The target was a KTSC domain-containing protein from Pandoraea.

Target sequence: MYRFSNSLVERPHDRSLFNADTFEILRFNETGYRLISEFRNTHFSLDDFLPVARLHFPNEDQARAFFLRCLKHHVFHLSAETSVPAGANP

Starting antibody Fv, with heavy (HC) and light (LC) chains each numbered sequentially: VH: QVQLQQSGSELVRPGASVKLSCKASGYTFTSYLMHWVKQRPGQGLEWIGTINPDLGLTYYDEKFKNKATLTVDTSSSTAFMQLSSLTSEDSAVYFCTRMASENFDSPEPDYWGQGTLVTVSA VL: QAVVTQESALTTSPGETVTLTCRSSTGAVLEGLIVNWVQEKPDHFFTGLIGDMNEREPGVPARFSGSLIGHKAALTITGAQTEDESVYFCALKYSPDYVFGGGTKLTVL

The predicted pose of the binder on its target:
């Protein structure tokens, strides 16, 4: 399972993310920013990601490439397991 | 056009401090990280640190944590580096450079200032 | 902290292929590591060449390519030209740290 990194500061004005752990600003086009925003605060597999990404990209190869870049740039992290249970708010 | 215009050369005494400036133009200043880099004669480049101009957050190489202080003035699109407790080892050319990252393309220092020479002399 | 090592100097001739390398003291340079290459021409004129391992910056001639060779990052110039005489720096991003190599002086005779 993968998750959206907790170290990211979103900058919706210019569709970018600042990662305080890697000290990088990552800029997205509108399509990319909408796509990553759909996975905010979720745990997901690649199989969960690809159908949603296909709504934003013309083919699976582009969707997979985008996912891999999100891993490389620490937008997504591999999680050991488990979705957050319903009603388990801090 | 993207330009980084640095302040003029400095001649300073040991133990003093100096504040260098880097005025950015041709792009949205708060949208890009700014790096600072040191180059001594006949030596390579040393990365000093990075500032996020939007948040004012900084990150420094360990060797420079007690030497350099990075700040910005977003109203003038200007980055600053203060060097403290100067010694002869601080004599160098100092550069500001912008870190590019467009759609995950080319995350690298793409535009460089012209450099500021600092000479520390008794 | 990592030490990044480059050849101090290399000499080539116009039309030849030359490869500059970039080695890390912490171990092999891996595919996931961000590797930059920059060129310094006289009077401190810096130009970015390679933004991430093998991605050329816009306007950079096709004769420049970045790659991994043997555990090192590499910059290859295929068909070197006299204007390629410069100092070339690699940098490795061990996020959040950023480490330059010592630079390679390339002479084209």
């Amino acid at each position: 399972m993968y998750r959206f990194s907790n170290s990211l500061v979103e900058r919706p004005h210019d569709r970018s993310l600042f990662n305080a752990d890697t000290f990088e600003i990552l800029r997205f086009n509108e399509t990319g920013y909408r796509l990553i925003s759909e996975f905010r605060n979720t745990h997901f597999s690649l199989d969960d990601f690809l159908p949603v990404a296909r709504l934003h990209f013309p083919n699976e190869d582009q969707a997979r490439a985008f996912f891999l870049r999100c891993l490389k740039h620490h937008v997504f992290h591999l999680s050991a397991e488990t979705s957050v249970p319903a009603g388990a708010n801090p | 056009q993207v330009q980084l215009q640095q302040s003029g050369s400095e001649l300073v005494r040991p133990g003093a401090s100096v504040k260098l400036s880097c005025k950015a133009s041709g792009y949205t200043f708060t949208s890009y990280l700014m790096h600072w880099v040191k180059q001594r004669p006949g030596q390579g480049l040393e990365w000093i640190g990075t500032i996020n101009p939007d948040l004012g957050l900084t990150y420094y190489d360990e060797k420079f944590k007690n030497k350099a202080t990075l700040t910005v003035d977003t109203s003038s699109s200007t980055a600053f580096m203060q060097l403290s407790s100067l010694t002869s080892e601080d004599s160098a050319v100092y550069f500001c450079t912008r870190m590019a990252s467009e759609n995950f393309d080319s995350p690298e220092p793409d535009y460089w200032g012209q450099g500021t020479l600092v000479t520390v002399s008794a | 902290q990592a030490v990044v090592t480059q050849e101090s100097a290399l000499t080539t001739s116009p039309g030849e292929t030359v490869t500059l390398t970039c080695r890390s003291s912490t171990g092999a340079v891996l595919e996931g590591l961000i590797v930059n290459w920059v060129q310094e021409k006289p009077d401190h004129f810096f130009t970015g060449l390679i933004g991430d391992m093998n991605e050329r910056e816009p306007g950079v001639p096709a004769r420049f390519s970045g790659s991994l060779i043997g555990h090192k990052a590499a910059l290859t110039i295929t068909g070197a030209q006299t204007e390629d005489e410069s100092v070339y720096f690699c940098a490795l991003k061990y996020s959040p740290d950023y480490v330059f190599g010592g630079g390679t002086k390339l002479t084209v005779l």

All structures and binding effects described here came from computation rather than measurement.

Variant HC S31D was predicted to be affinity-enhancing. The original CDR-H1 serine hydrogen-bonded to target D14. The aspartate instead formed a salt bridge with target R11 and a hydrogen bond with H13, and kept the backbone hydrogen bond to R27. These gains presumably outweighed the like charge of nearby target D14 and the loss of hydrogen bonds from HC N103 to target R27 and N29. This variant became the template.

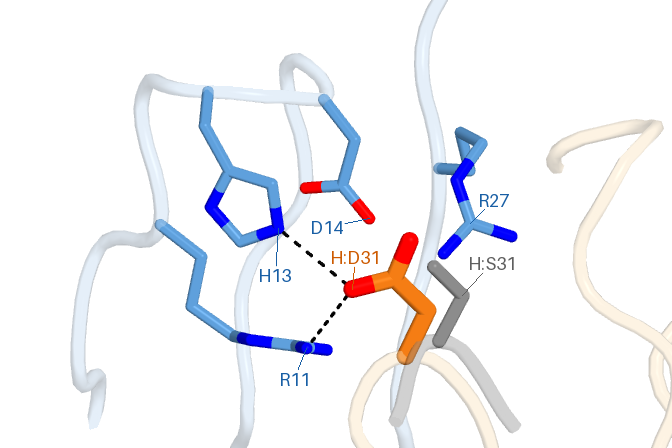
HC S31D is shown with target R11, H13, D14 and R27, with the old side chain in gray, the new one in orange and target residues in blue. In every panel, a dashed line is a polar contact in that particular model; the text counts only contacts that most of the models share.

Predicted affinity following HC L33F/T58I was far lower, and the template was kept. HC L33 had nestled against target F18, F23, E24 and I25, whereas HC T58 only grazed F23. The variant could not be placed reliably on the target. A phenyl ring may have been too bulky for the leucine's site, although the two substitutions were not separated.

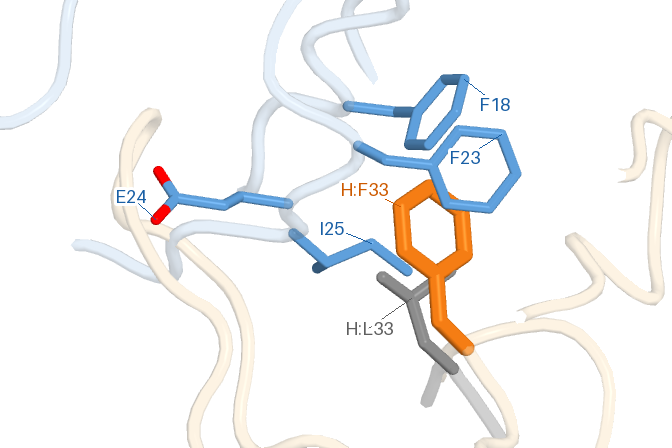
HC L33F, overlaid on the template's pose, is shown with target F18, F23, E24 and I25.

In the presence of LC P96K, modelled binding appeared unaffected. The CDR-L3 proline rested against target T22, and the longer lysine also reached D21. Several other contacts disappeared, including the salt bridge from LC K93 to target E24, which may have offset the added reach. The substitution was not adopted at this step.

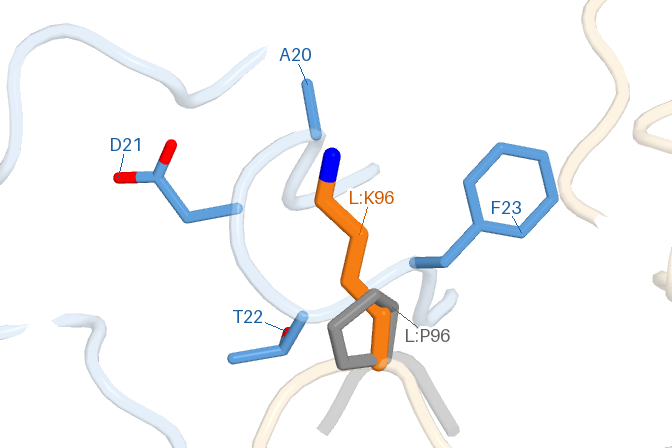
LC P96K is shown with target A20, D21, T22 and F23.

In models of the complex, the HC D54E/LC I34V/LC P96K variant bound far more favorably than the template and replaced it. HC E54 preserved the aspartate's salt bridge to target R11, LC V34 lay against target K72 rather than H73, and LC K96 again touched target D21 and T22. New hydrogen bonds joined HC S106 to target H73 and LC S95 to the backbone of target D21. Since LC P96K alone had been neutral, the gain probably required at least one of the other substitutions.

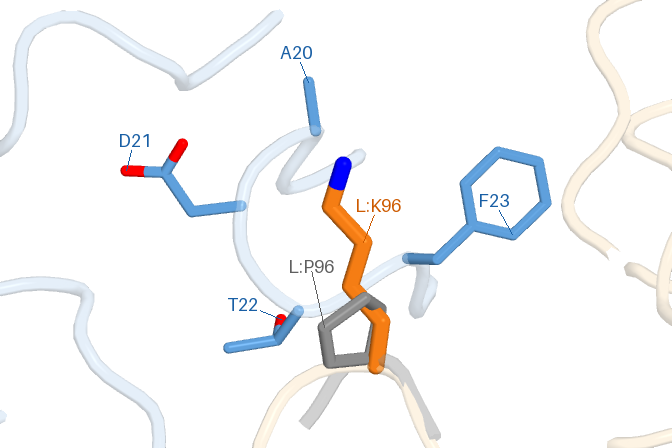
LC P96K is shown beside target residues A20 to F23.

The predicted outcome of HC E102Q/LC E55I was a less stable complex, and neither substitution was retained. Before and after, HC position 102 only brushed target R27, and LC position 55 only brushed target R69. LC D52 gained bonds to target R69 and H73, while HC S106 lost its bond to H73. Removing negative charge near arginines may have been unfavorable, but the direct contacts explained little.

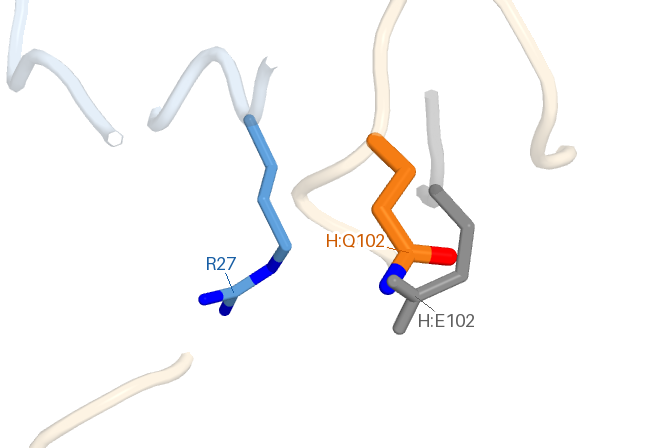
HC E102Q is shown with target R27.

Variant LC K93L was computed to bind far more loosely than the template and was discarded. The CDR-L3 lysine had hydrogen-bonded to the backbone of target T22 and lain alongside E24. With leucine, no dependable binding mode emerged. This single substitution suggested that the site needs a long, polar side chain, as leucine can neither donate a side-chain hydrogen bond nor complement a nearby carboxylate.

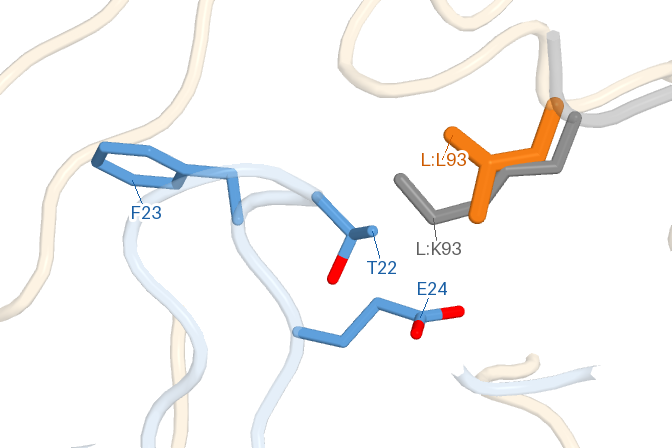
LC K93L is shown with target T22, F23 and E24.

Variant HC Y32Q/HC F104Y/LC S95E was predicted to be strongly affinity-lowering and was not kept. In the template, HC Y32 leaned on target R27, HC F104 sat among target L26, F28, F66, R69 and C70, and LC S95 hydrogen-bonded to the backbone of target D21. The variant's placement was too uncertain to assign contacts. Loss of an aromatic ring, a hydroxyl in a largely nonpolar pocket and an acid near target D21 were all plausible causes.

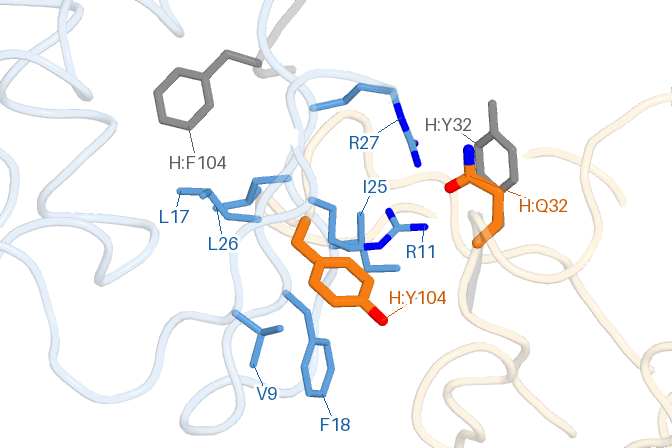
HC F104Y and HC Y32Q, overlaid on the template's pose, are shown with target V9, R11, L17, F18, I25, L26 and R27.

Computed affinity following HC E102Q alone was essentially unchanged, so the template stood. The glutamate's marginal contact with target R27 vanished, and LC K93 regained its salt bridge to target E24. The earlier decline with HC E102Q/LC E55I therefore probably arose from LC E55I or from the combination.

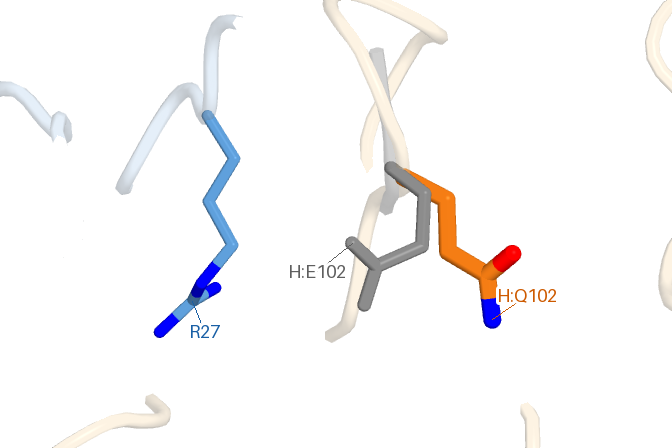
HC E102Q is shown next to target R27.

In the presence of HC E102Q/LC S95G, predicted binding appeared diminished, and the pair was dropped. HC Q102 again made no persistent contact. Glycine at LC 95 lost the serine's hydrogen bond to the backbone of target D21, and HC F104 lost touch with target L26, although some contacts formed elsewhere. Because HC E102Q was neutral alone, the glycine was the likelier cause, perhaps through the missing bond or a more flexible CDR-L3.

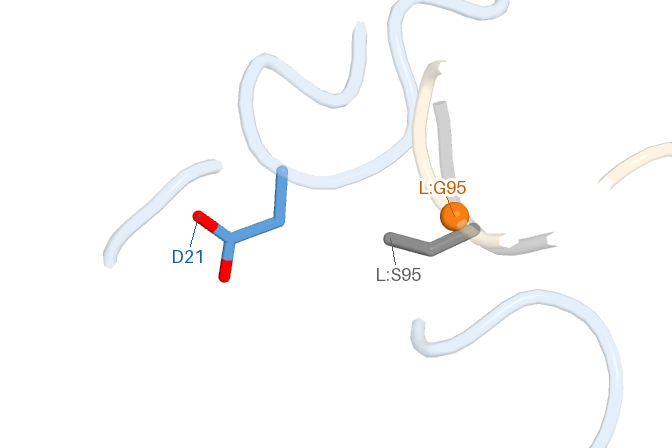
LC S95G is shown with target D21.

In the modelled complex, the HC S101P/D110E variant bound more favorably than the template and succeeded it. HC S101 had only skimmed target R27, whereas the proline settled against target I25. The adjacent HC E102 now touched target L26 and formed backbone-to-backbone hydrogen bonds with I25 and R27. Proline restricts the backbone and may have held CDR-H3 in a shape suited to pairing with this strand. HC position 110 had no lasting contact with either side chain, but an indirect contribution was not excluded.

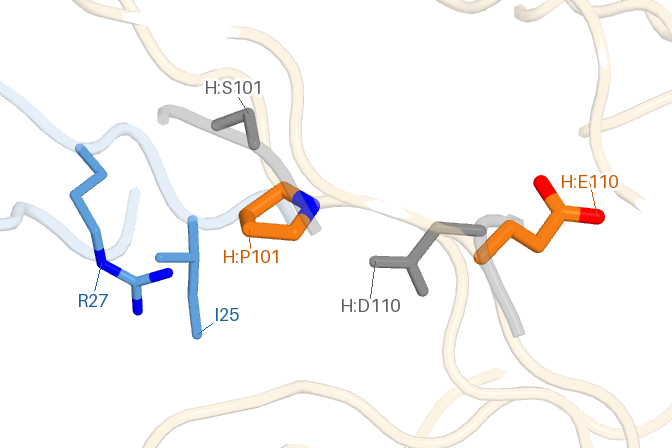
HC S101P and HC D110E are shown with target I25 and R27.

The computed effect of HC E102D was to destabilize the complex, leaving the template in place. HC E102 was by now well engaged, also touching target H73 and forming a salt bridge with R69. Aspartate kept that bridge and added a hydrogen bond to target H73, but lost the backbone bond to I25, while HC E108 lost contact with target R27. The shorter side chain may have strained the loop in reaching its partners.

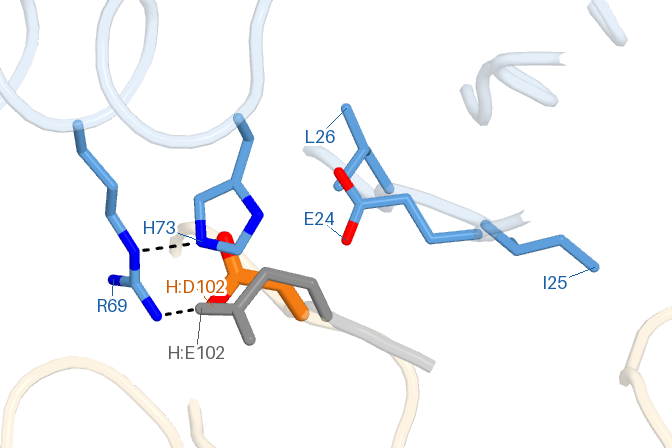
HC E102D is shown with target E24, I25, L26, R69 and H73.

Variant HC I51M/E54R was predicted to bind on a par with the template and was not carried forward. HC position 51 remained at the fringe of target F23. Arginine at HC 54 exchanged the salt bridge with target R11 for direct contact between like-charged side chains. Tolerance of this reversal suggested that the bridge was dispensable, possibly because HC D31 also engaged target R11.

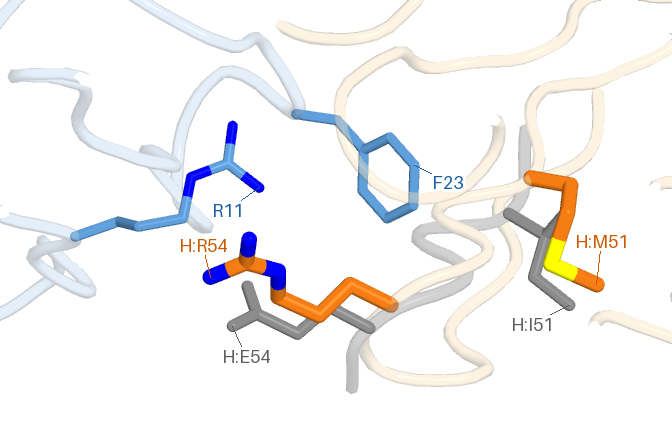
HC E54R and HC I51M are shown with target R11 and F23.

Variant HC N52Y/F104Y/D105F was predicted to be affinity-lowering and was set aside. HC Y52 extended the asparagine's contact with target F18 to F23 and I25, and hydrogen-bonded to R11. HC F105 extended the aspartate's contact with target N29 to G32, F57 and F66. However, HC Y104 shifted toward target A65, giving up L26, F28, C70, H73 and the backbone bond to R27. Displacement from this pocket may have cost more than the added aromatic contacts provided, although no substitution was tested alone.

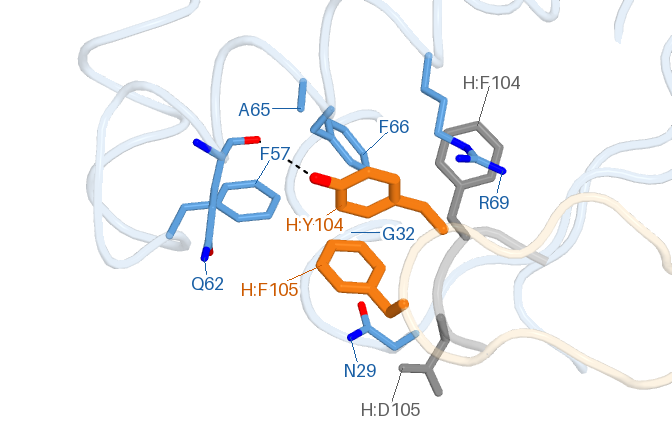
HC F104Y and HC D105F are shown with target N29, G32, F57, Q62, A65, F66 and R69.

Predicted affinity following LC V29I stayed about the same, and valine was retained. Neither side chain at this CDR-L1 position made sustained contact with the target, consistent with an extra methylene mattering little. Elsewhere, LC S95 gained a hydrogen bond to target D21 and LC D52 lost one to target H73.

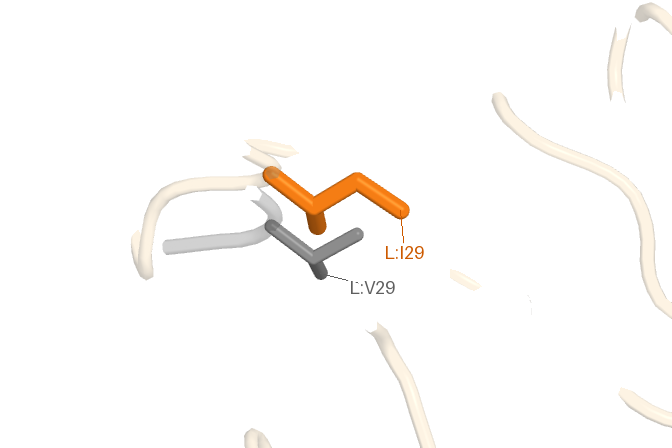
LC V29I is shown with no target residue near enough to be drawn.

With HC N52Q/HC E102D/LC L33Y, modelled binding appeared weaker, and the template was unchanged. HC Q52 added contact with target F23, and LC position 33, formerly peripheral, gained a backbone hydrogen bond to target K72. HC D102 lost its bonds to target I25 and R69 and lay near the like-charged E24, while HC P101 parted from target I25. As HC E102D was unfavorable alone, it plausibly contributed here.

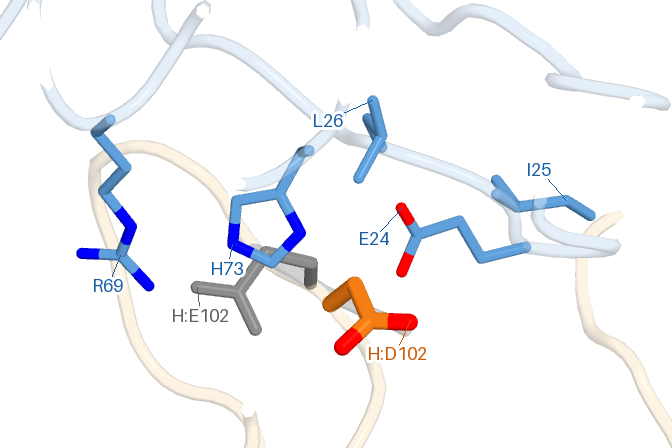
HC E102D is shown among target E24, I25, L26, R69 and H73.

In the computed complex, the HC N52D/F104S variant bound far less favorably than the template and was rejected. HC D52 kept its contact with target F18 and formed a salt bridge with R11, but HC D31 lost its own bridge to that arginine. Serine at HC 104 retained only glancing contact with target R27 and R69. Vacating the pocket filled by phenylalanine was the most likely cause, though HC N52D may have contributed.

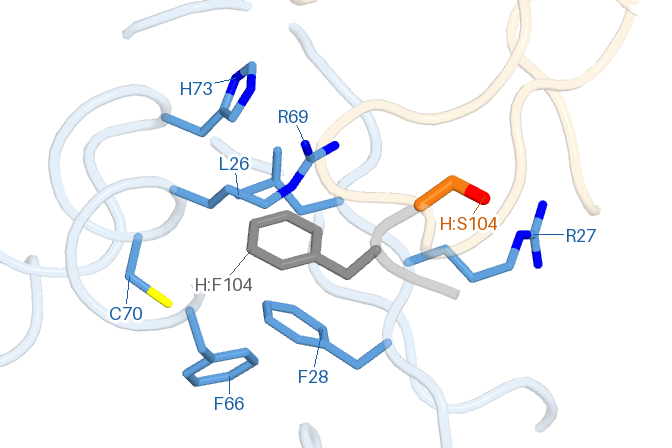
HC F104S is shown with target L26, R27, F28, F66, R69, C70 and H73.

The predicted outcome of HC E102Q/LC K96A/LC D97L was a complex of similar stability, so the template remained. HC Q102 kept the backbone pairing and replaced the salt bridge to target R69 with a hydrogen bond. LC A96 touched only target T22, losing the lysine's contacts with A20, D21 and F23, while LC position 97 stayed away from the target. Neither the charge at HC 102 nor the reach of LC K96 seemed essential.

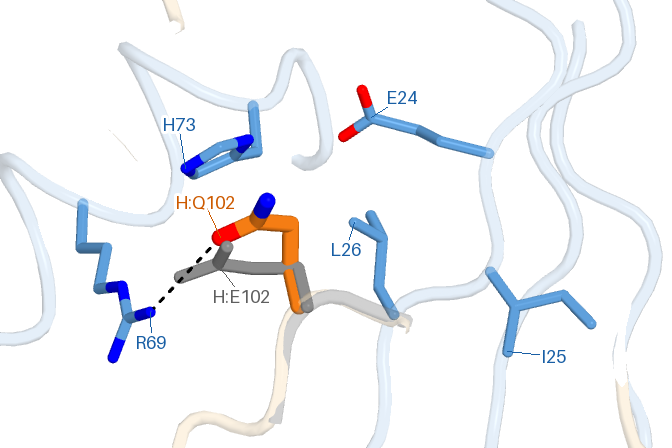
HC E102Q is shown with target E24, I25, L26, R69 and H73.

Variant HC E102Q, tested alone on this template, was computed to bind about as tightly and was not adopted. Glutamine kept contact with target L26 and H73 and the backbone bond to R27, and hydrogen-bonded to H73. It lost the salt bridge to target R69 and the backbone bond to I25, so loss of the latter could not by itself explain the aspartate result. Side-chain length appeared to matter more than charge.

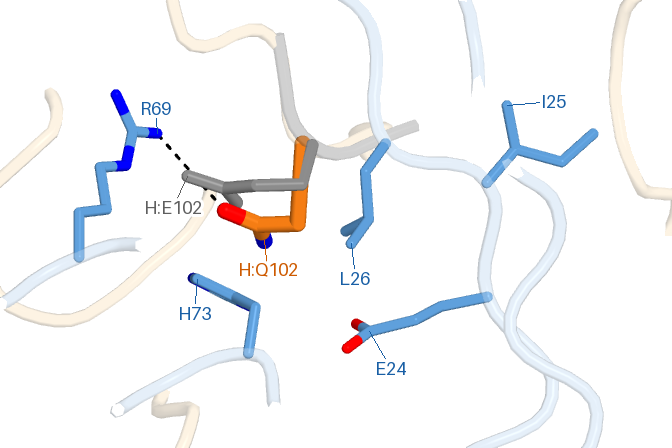
HC E102Q is shown beside target residues E24 to L26, R69 and H73.

The best design overall carried HC S31D/D54E/S101P/D110E and LC I34V/P96K. It was predicted to bind far better than the starting antibody, with moderate confidence in the modelled interface.

Final sequence: VH: QVQLQQSGSELVRPGASVKLSCKASGYTFTDYLMHWVKQRPGQGLEWIGTINPELGLTYYDEKFKNKATLTVDTSSSTAFMQLSSLTSEDSAVYFCTRMAPENFDSPEPEYWGQGTLVTVSA VL: QAVVTQESALTTSPGETVTLTCRSSTGAVLEGLVVNWVQEKPDHFFTGLIGDMNEREPGVPARFSGSLIGHKAALTITGAQTEDESVYFCALKYSKDYVFGGGTKLTVL

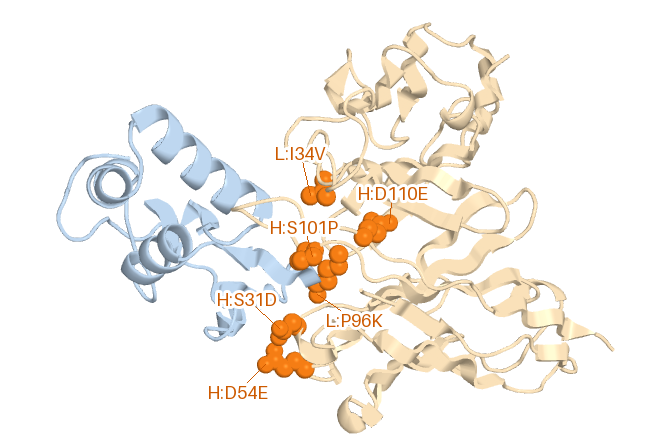
The whole final complex is shown with the target in pale blue, the binder in pale orange and side chains that differ from the start as orange spheres.

Overall, the predictions favored a binder that follows the target strand from F23 to F28 and fills the pocket between it and the helix bearing F66, R69, C70 and H73. Phenylalanine at HC 104 suited that pocket, and leucine at HC 33 suited the patch formed by target F18, F23 and I25. Strand pairing was favored with proline at HC 101, introduced alongside HC D110E, and glutamate or glutamine at HC 102. Among polar contacts, the models preferred aspartate at HC 31 near target R11 and H13, lysine at LC 93 near target T22 and E24, and probably serine at LC 95 near target D21. HC 54, LC 29 and LC 96 appeared more permissive. The clearest substitutions to avoid were LC K93L and HC E102D, each unfavorable alone. Tyrosine or serine at HC 104, phenylalanine at HC 33, isoleucine at LC 55 and glycine or glutamate at LC 95 were also disfavored, though they were tested only in combination.